Mutating a minibinder against Alteromonadales thioredoxin

The target is thioredoxin from Alteromonadales, or possibly one domain of it: MAFSMPRGKTITGPVIAQELLTRDAHFYDQYRRYIIDEQEISSLSRIDESYEFVVLFGTWCHDSVREVPRLIKLFERGNKKLQLIGVNTNKEADEKYHLRFTPTLIVYQHGHEIGRIVEKPNQTWTVDILDVISQREN

The starting design is a 68-residue helical minibinder: ESAREKLIRSLAREAGVDPESVRLAVDLLETEEEIERYAEVSADFNRTDPAVLVRILREAFEFKEALQ

Predicted complex (target, then binder):
């Protein structure tokens, strides 16, 4: 019988990516194994600085373990800032986020939420982010 | 010399900062596996300048202080 790897400790509140990847072996393992498409990186890098990104996640959350390391690598390679906010199993966060599911990536422009991507992208993170931006501009 | 002491010395030398400042941040890393992961992630994120590694460590330290 195969054993599941233990989940890392719950992180609540803001965390920087290096701390998360250093402290949580499951996030680190997903990070190092993820092979990112250069087109995704270049497309993300062209998003202008008026857009800001926050991801709310749980270290206990299977979808977060899969997706957040991918976001970290994508944003690091694309030279874009990504704010990481951990939540407990009750998904308690500042009520301004209206969090329902993890992970949730929220896209802001000039401090105002213009859209969000819940749990996983429909296509890729970059494509889905660009769709959010395009819908706002149309 | 341990992996921890190697990391401290290398970062301090390349960043031009006091080893004790680096030691404080590195001491937040509890296991040899964490030290190895930190070094690999740091190289991947900050592949051009060890001084960035020191800034990231300081941010991690401040974050832990805010949680206390």
């Amino acid at each position: 019988m195969a054993f599941s790897m233990p989940r890392g400790k719950t992180i609540t509140g803001p965390v920087i990516a290096q701390e998360l990847l250093t402290r949580d072996a499951h996030f680190y393992d997903q990070y190092r194994r993820y092979i990112i498409d250069e087109q995704e990186i270049s497309s993300l890098s062209r998003i202008d600085e008026s857009y800001e990104f926050v991801v709310l996640f749980g270290t206990w959350c299977h979808d977060s373990v899969r997706e957040v390391p991918r976001l970290i690598k994508l944003f690091e390679r694309g030279n874009k800032k990504l704010q990481l906010i951990g939540v407990n199993t009750n998904k308690e966060a500042d009520e301004k986020y209206h969090l329902r599911f993890t992970p949730t990536l929220i896209v802001y422009q000039h401090g105002h939420e213009i859209g969000r991507i819940v749990e996983k992208p429909n296509q890729t993170w970059t494509v889905d982010i660009l769709d959010v931006i395009s819908q706002r501009e149309n | 010399e341990s992996a921890r002491e190697k990391l401290i010395r290398s970062l301090a030398r390349e960043a031009g900062v006091d080893p004790e400042s680096v030691r404080l941040a590195v001491d937040l890393l509890e296991t040899e596996e964490e030290i190895e992961r930190y070094a690999e992630v740091s190289a991947d994120f900050n592949r051009t300048d060890p001084a960035v590694l020191v800034r990231i460590l300081r941010e991690a330290f401040e974050f832990k202080e805010a949680l206390q």

Its third helix lies against a mostly helical patch of the target. Binder Glu34, Arg37 and Tyr38 gather around target Thr22, while Val41 and Phe45 cover target residues including Gln18, Leu21, Tyr28 and Tyr31. Binder Glu40, Ser42 and Asp44 hydrogen-bond to target Tyr28, Gln18 and Tyr31, respectively, and Asp44 also forms a salt bridge with target Arg77. All structures and binding outcomes here come from a prediction model, not from measurement. Mutations always refer to the binder.

1. Y38H changes a helix 3 tyrosine that rests on target Gln18 and Thr22. The mutant ranks about level with the start, which remains the current lead. His38 touches and hydrogen-bonds to Thr22 but leaves Gln18, which gains a hydrogen bond from binder Ser21. These exchanges may roughly cancel.

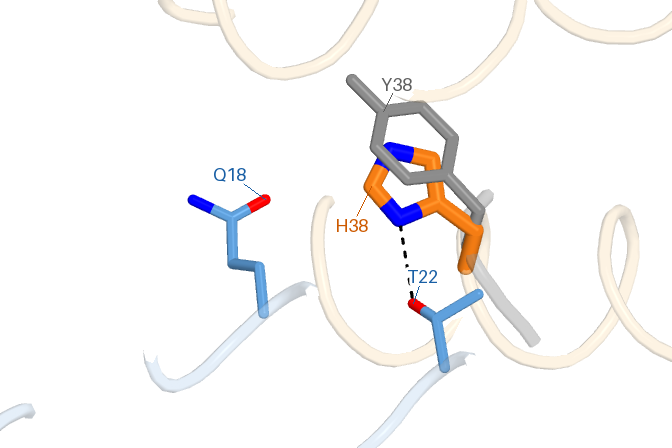
Y38H beside target Gln18 and Thr22, with the old side chain in gray, the new one in orange and target residues in blue. Here and below, any dashes link polar atoms that lie close in one sampled model; the text follows the consensus of the predictions, so the two can differ.

2. S42A removes the helix 3 hydroxyl bonded to target Gln18, and F63A trims a helix 4 residue with no steady target contact. The predicted gain is large, and this becomes the current lead. Ala42 only grazes Gln18, Ala63 stays off the interface, and binder Glu40 loses its hydrogen bond to target Tyr28. Alanine may stabilize helix 3 or leave Gln18 freer to meet helix 2, but neither mutation is tested alone.

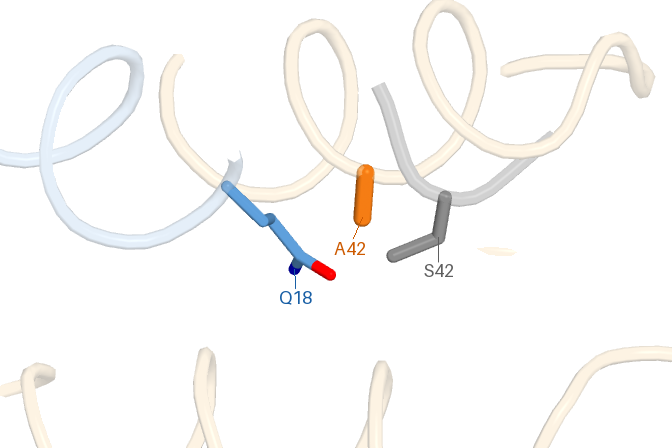
S42A beside target Gln18.

3. R47L replaces a loop arginine lying against target Arg77, despite their shared positive charge. It ranks far worse, and the model cannot place the binder confidently. Relieving the apparent repulsion is evidently not enough; arginines can stack, and leucine lacks both the reach and the polar tip.

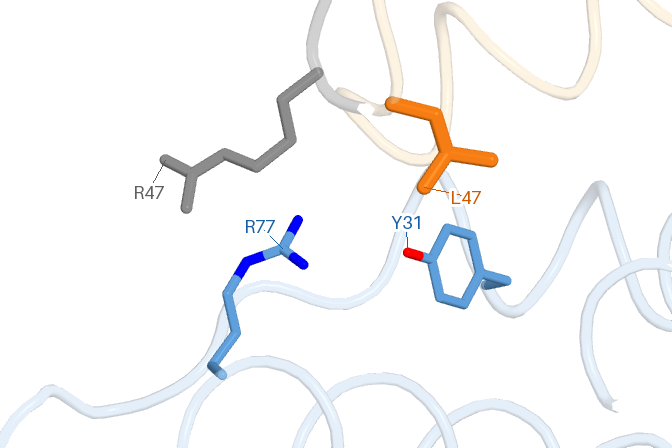
R47L overlaid on the earlier design's pose, with target Tyr31 and Arg77.

4. D44L and R47W put hydrophobic side chains where Asp44 touches target Tyr31 and Arg47 touches target Arg77. The result is a large predicted loss, with no reliable pose. This edge of the site may need polar partners, though changing Arg47 could account for the loss by itself.

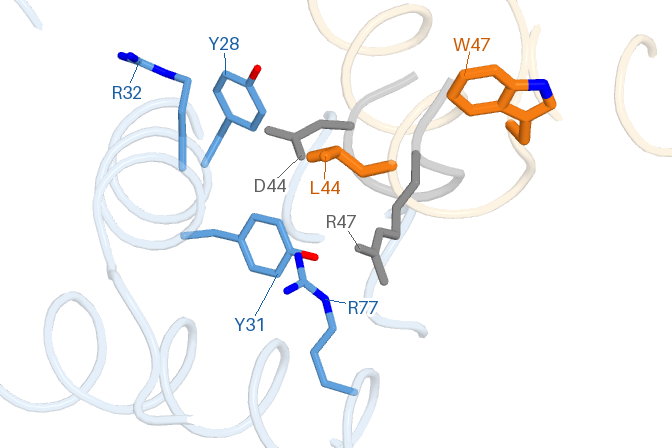
D44L and R47W with target Tyr28, Tyr31, Arg32 and Arg77.

5. R37E reverses the charge of a residue hydrogen-bonded to the backbone of target Thr22, while V41I enlarges the valine sitting on target Leu21, Thr22 and Tyr28. This mutant ranks far worse and has no dependable docking position. Glutamate cannot donate a hydrogen bond as arginine does, and isoleucine may crowd the valine's niche.

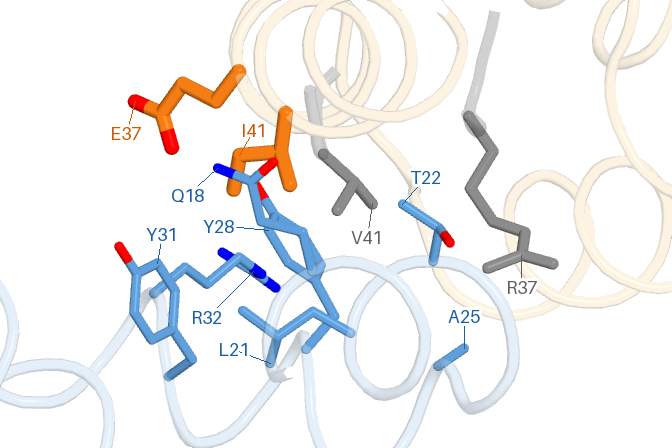
R37E and V41I with target Leu21, Thr22, Ala25 and Tyr28.

6. V41E puts a charge at the position facing target Leu21, Thr22 and Tyr28, and F45V shrinks the ring lying on target Ala17, Gln18 and Glu76. A large predicted loss follows, leaving the placement uncertain. Burying a carboxylate and giving up aromatic surface could each be costly.

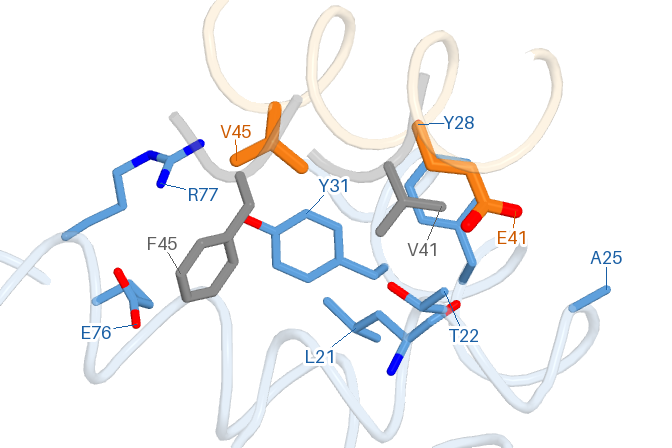
V41E and F45V overlaid on the earlier design's pose, with target Leu21, Tyr28, Tyr31 and Glu76.

7. L24F and L28F enlarge two helix 2 leucines. In the current lead, Leu24 touches target Gln18 and Glu19, and Leu28 touches target Glu19, Thr22 and Arg23. The pair ranks far worse. Phe24 has no lasting contact, and Phe28 makes only a backbone hydrogen bond with Arg23, suggesting that at least one ring fits this surface poorly.

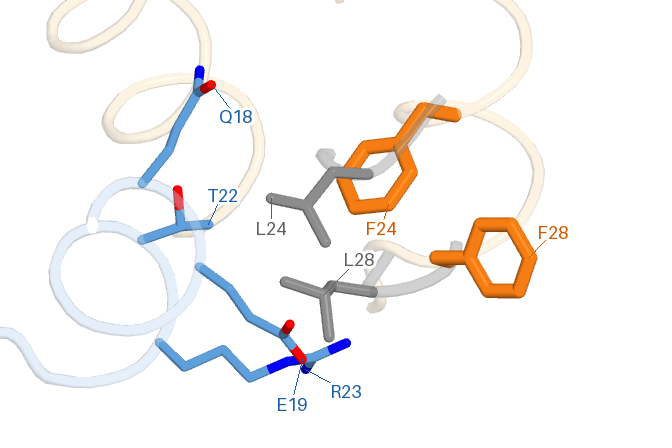
L24F and L28F with target Gln18, Glu19, Thr22 and Arg23.

8. S21N alters a helix 2 serine with two hydrogen bonds to target Gln18, one involving backbone. V41A cuts back the side chain on target Leu21, Thr22 and Tyr28. The prediction is a large loss, without a convincing pose. Asparagine may spoil the short bonding geometry, and alanine may leave a cavity.

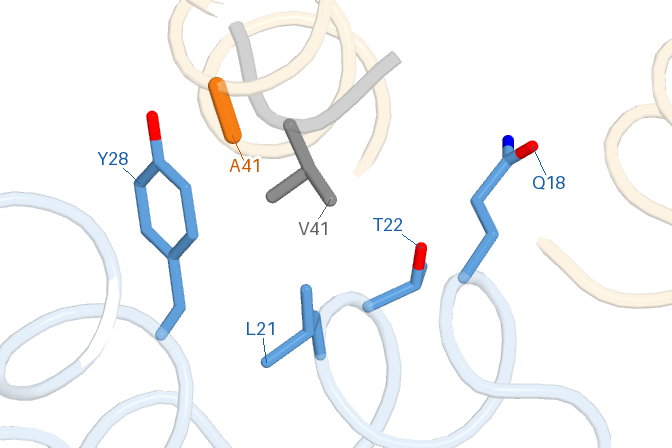
V41A overlaid on the earlier design's pose, with target Gln18, Leu21, Thr22 and Tyr28.

9. D44Y adds a ring where aspartate meets target Tyr31, and F45S removes the one on target Ala17, Gln18 and Glu76. The mutant ranks far worse, and no clear binding arrangement emerges. A ring one position earlier points elsewhere on the helix, so it probably cannot stand in for Phe45.

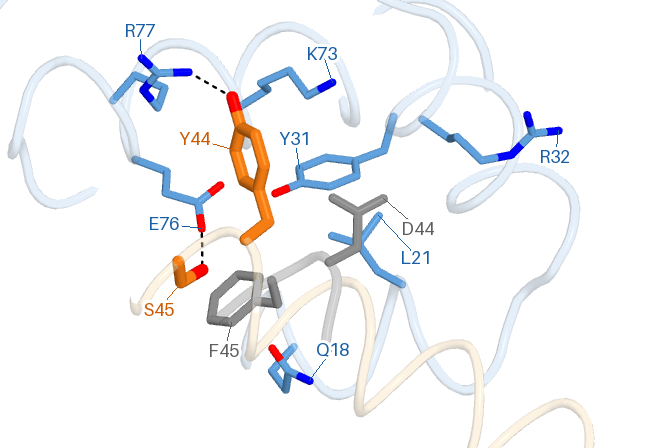
D44Y and F45S with target Gln18, Leu21, Tyr31, Glu76 and Arg77.

10. D44N swaps the carboxylate beside target Tyr31 for an amide of similar size. Even this brings a large predicted loss and an unreliable pose. The negative charge probably matters, perhaps by offsetting binder Arg47 and target Arg77. Leucine and tyrosine at this position also lack that charge.

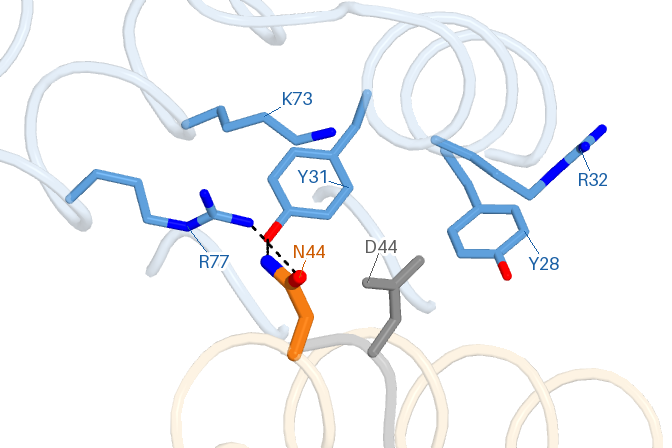
D44N with target Tyr28, Tyr31, Arg32 and Arg77.

11. A25G removes a helix 2 methyl that just brushes target Gln18, and R37Q changes the arginine bonded to the backbone of target Thr22. Together they rank far worse. Gln37 keeps the hydrogen bond, while Gly25 makes no steady contact. Glycine may loosen the helix, or arginine may contribute more than that one bond.

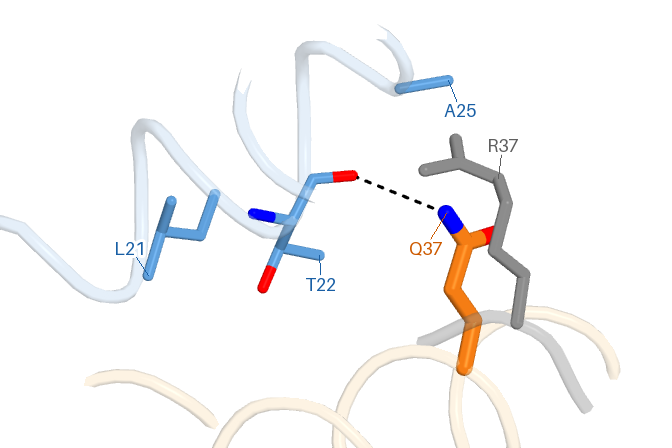
R37Q with target Leu21, Thr22 and Ala25.

12. R37E and R47D make two arginines acidic, one bonded to target Thr22 and the other lying on target Arg77. The predicted loss is large, and the binder finds no trustworthy position. Aspartate might seem a natural partner for Arg77, but it is short and could be repelled by target Glu76. Either mutation could be responsible.

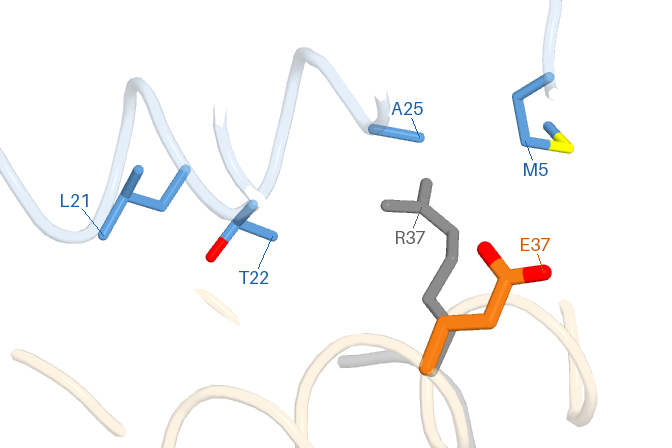
R37E overlaid on the earlier design's pose, with target Met5, Leu21, Thr22 and Ala25.

13. Y38A and V41A shorten two residues that touch target Thr22, with Val41 also reaching target Leu21 and Tyr28. This ranks far worse, with the pose unresolved. Two alanines probably leave too little surface in the middle of the interface.

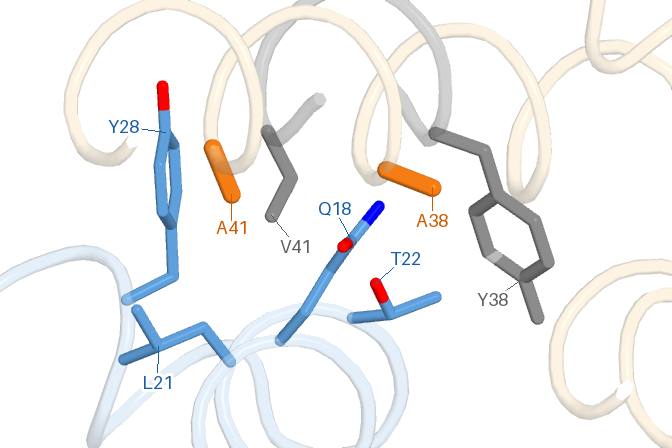
Y38A and V41A with target Gln18, Leu21, Thr22 and Tyr28.

14. L24I moves the branch point of the side chain on target Gln18 and Glu19. It gives a predicted gain and becomes the current lead. Ile24 keeps both contacts and reaches target Ile16, while binder Phe45 picks up target Leu21. The size is unchanged, so a closer fit in shape is the likely reason.

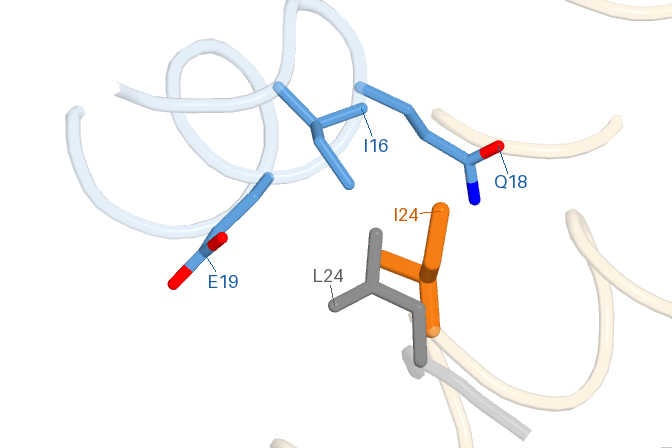
L24I with target Ile16, Gln18 and Glu19.

15. S21V removes the hydroxyl bonded to target Gln18, and V41L lengthens the side chain on target Leu21, Thr22 and Tyr28. The mutant ranks far worse and cannot be docked with confidence. Valine cannot make the serine's side-chain hydrogen bond, and position 41 may demand a particular size and shape.

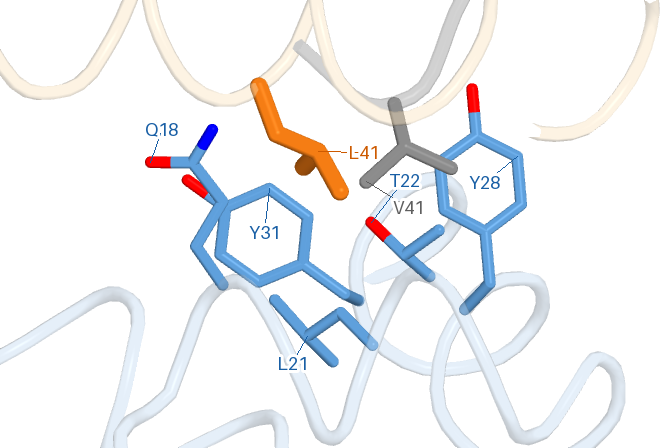
V41L with target Gln18, Leu21, Thr22, Tyr28 and Tyr31.

16. E14R in helix 1 and D18S in the following loop replace two acidic residues with no steady target contact. The pair ranks better and is carried forward. Neither new residue settles against the target, so contacts do not explain the gain. A shift in overall charge or in the binder's own fold is possible.

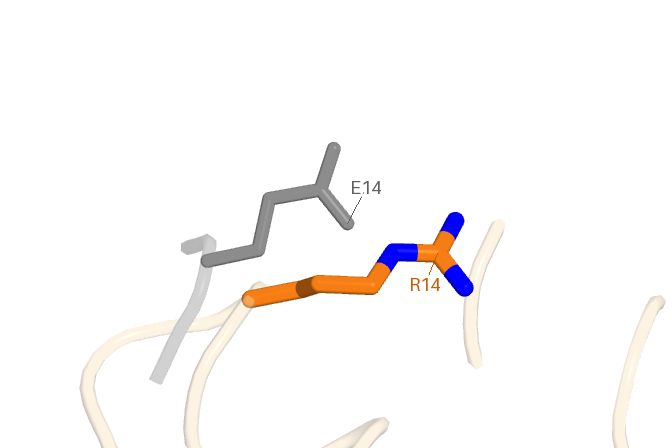
E14R, with no target residue close enough to be drawn.

17. A39G removes a helix 3 methyl that makes no steady contact with the target. The outcome is a large predicted loss. Gly39 makes no contact either, but the pose shifts: binder Ser21 and Ile24 leave target Gln18, Ile24 and Leu29 meet target Phe3, and binder Glu30 pairs with target Arg7. Glycine probably weakens the helix or its packing within the binder.

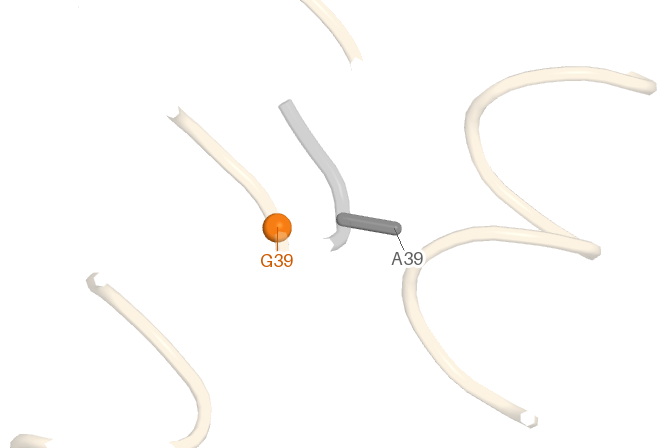
A39G, with no target residue near enough to be shown.

The best design overall is mutant 16, carrying S42A, F63A, L24I, E14R and D18S. It ranks far better than the start and has a confidently predicted interface: ESAREKLIRSLARRAGVSPESVRIAVDLLETEEEIERYAEVAADFNRTDPAVLVRILREAFEAKEALQ

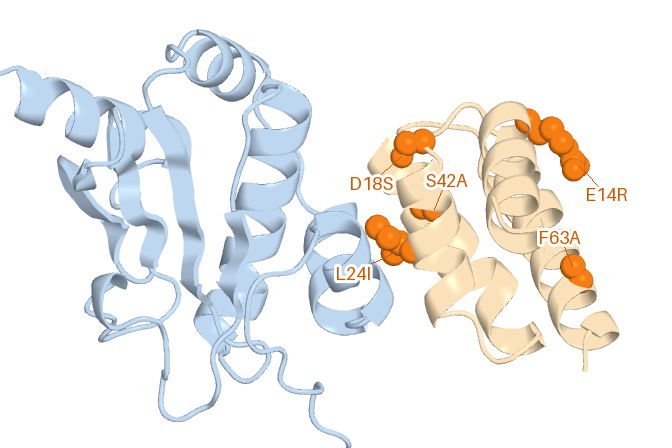
The final complex, with the target in pale blue, the binder in pale orange and side chains that differ from the start as orange spheres.

The predictions favor a binder that meets this target with two helices. On helix 3, Val41 sits on target Leu21, Thr22 and Tyr28, and the aromatic Phe45 covers target Ala17, Gln18, Leu21, Tyr31 and Glu76. Arg37 bonds to the backbone of target Thr22, beside Tyr38, where histidine also serves. On helix 2, the small polar Ser21 bonds to target Gln18, while the aliphatic Ile24 and Leu28 lie along target Gln18, Glu19, Thr22 and Arg23. Isoleucine is preferred over leucine at position 24, although its contact with target Ile16 does not persist in the final model.

At the charged edge, the predictions favor keeping Asp44 and Arg47. In the final model, Asp44 hydrogen-bonds to target Tyr28, and Arg47 forms a salt bridge with target Glu76 while resting on Arg77. They disfavor neutralizing Asp44, making position 47 hydrophobic or putting glycine at position 39. Replacing Ser21, Arg37, Val41 or Phase45's ring, or adding rings at positions 24 and 28, also looks risky, but those changes appear only in pairs, so their individual costs remain uncertain.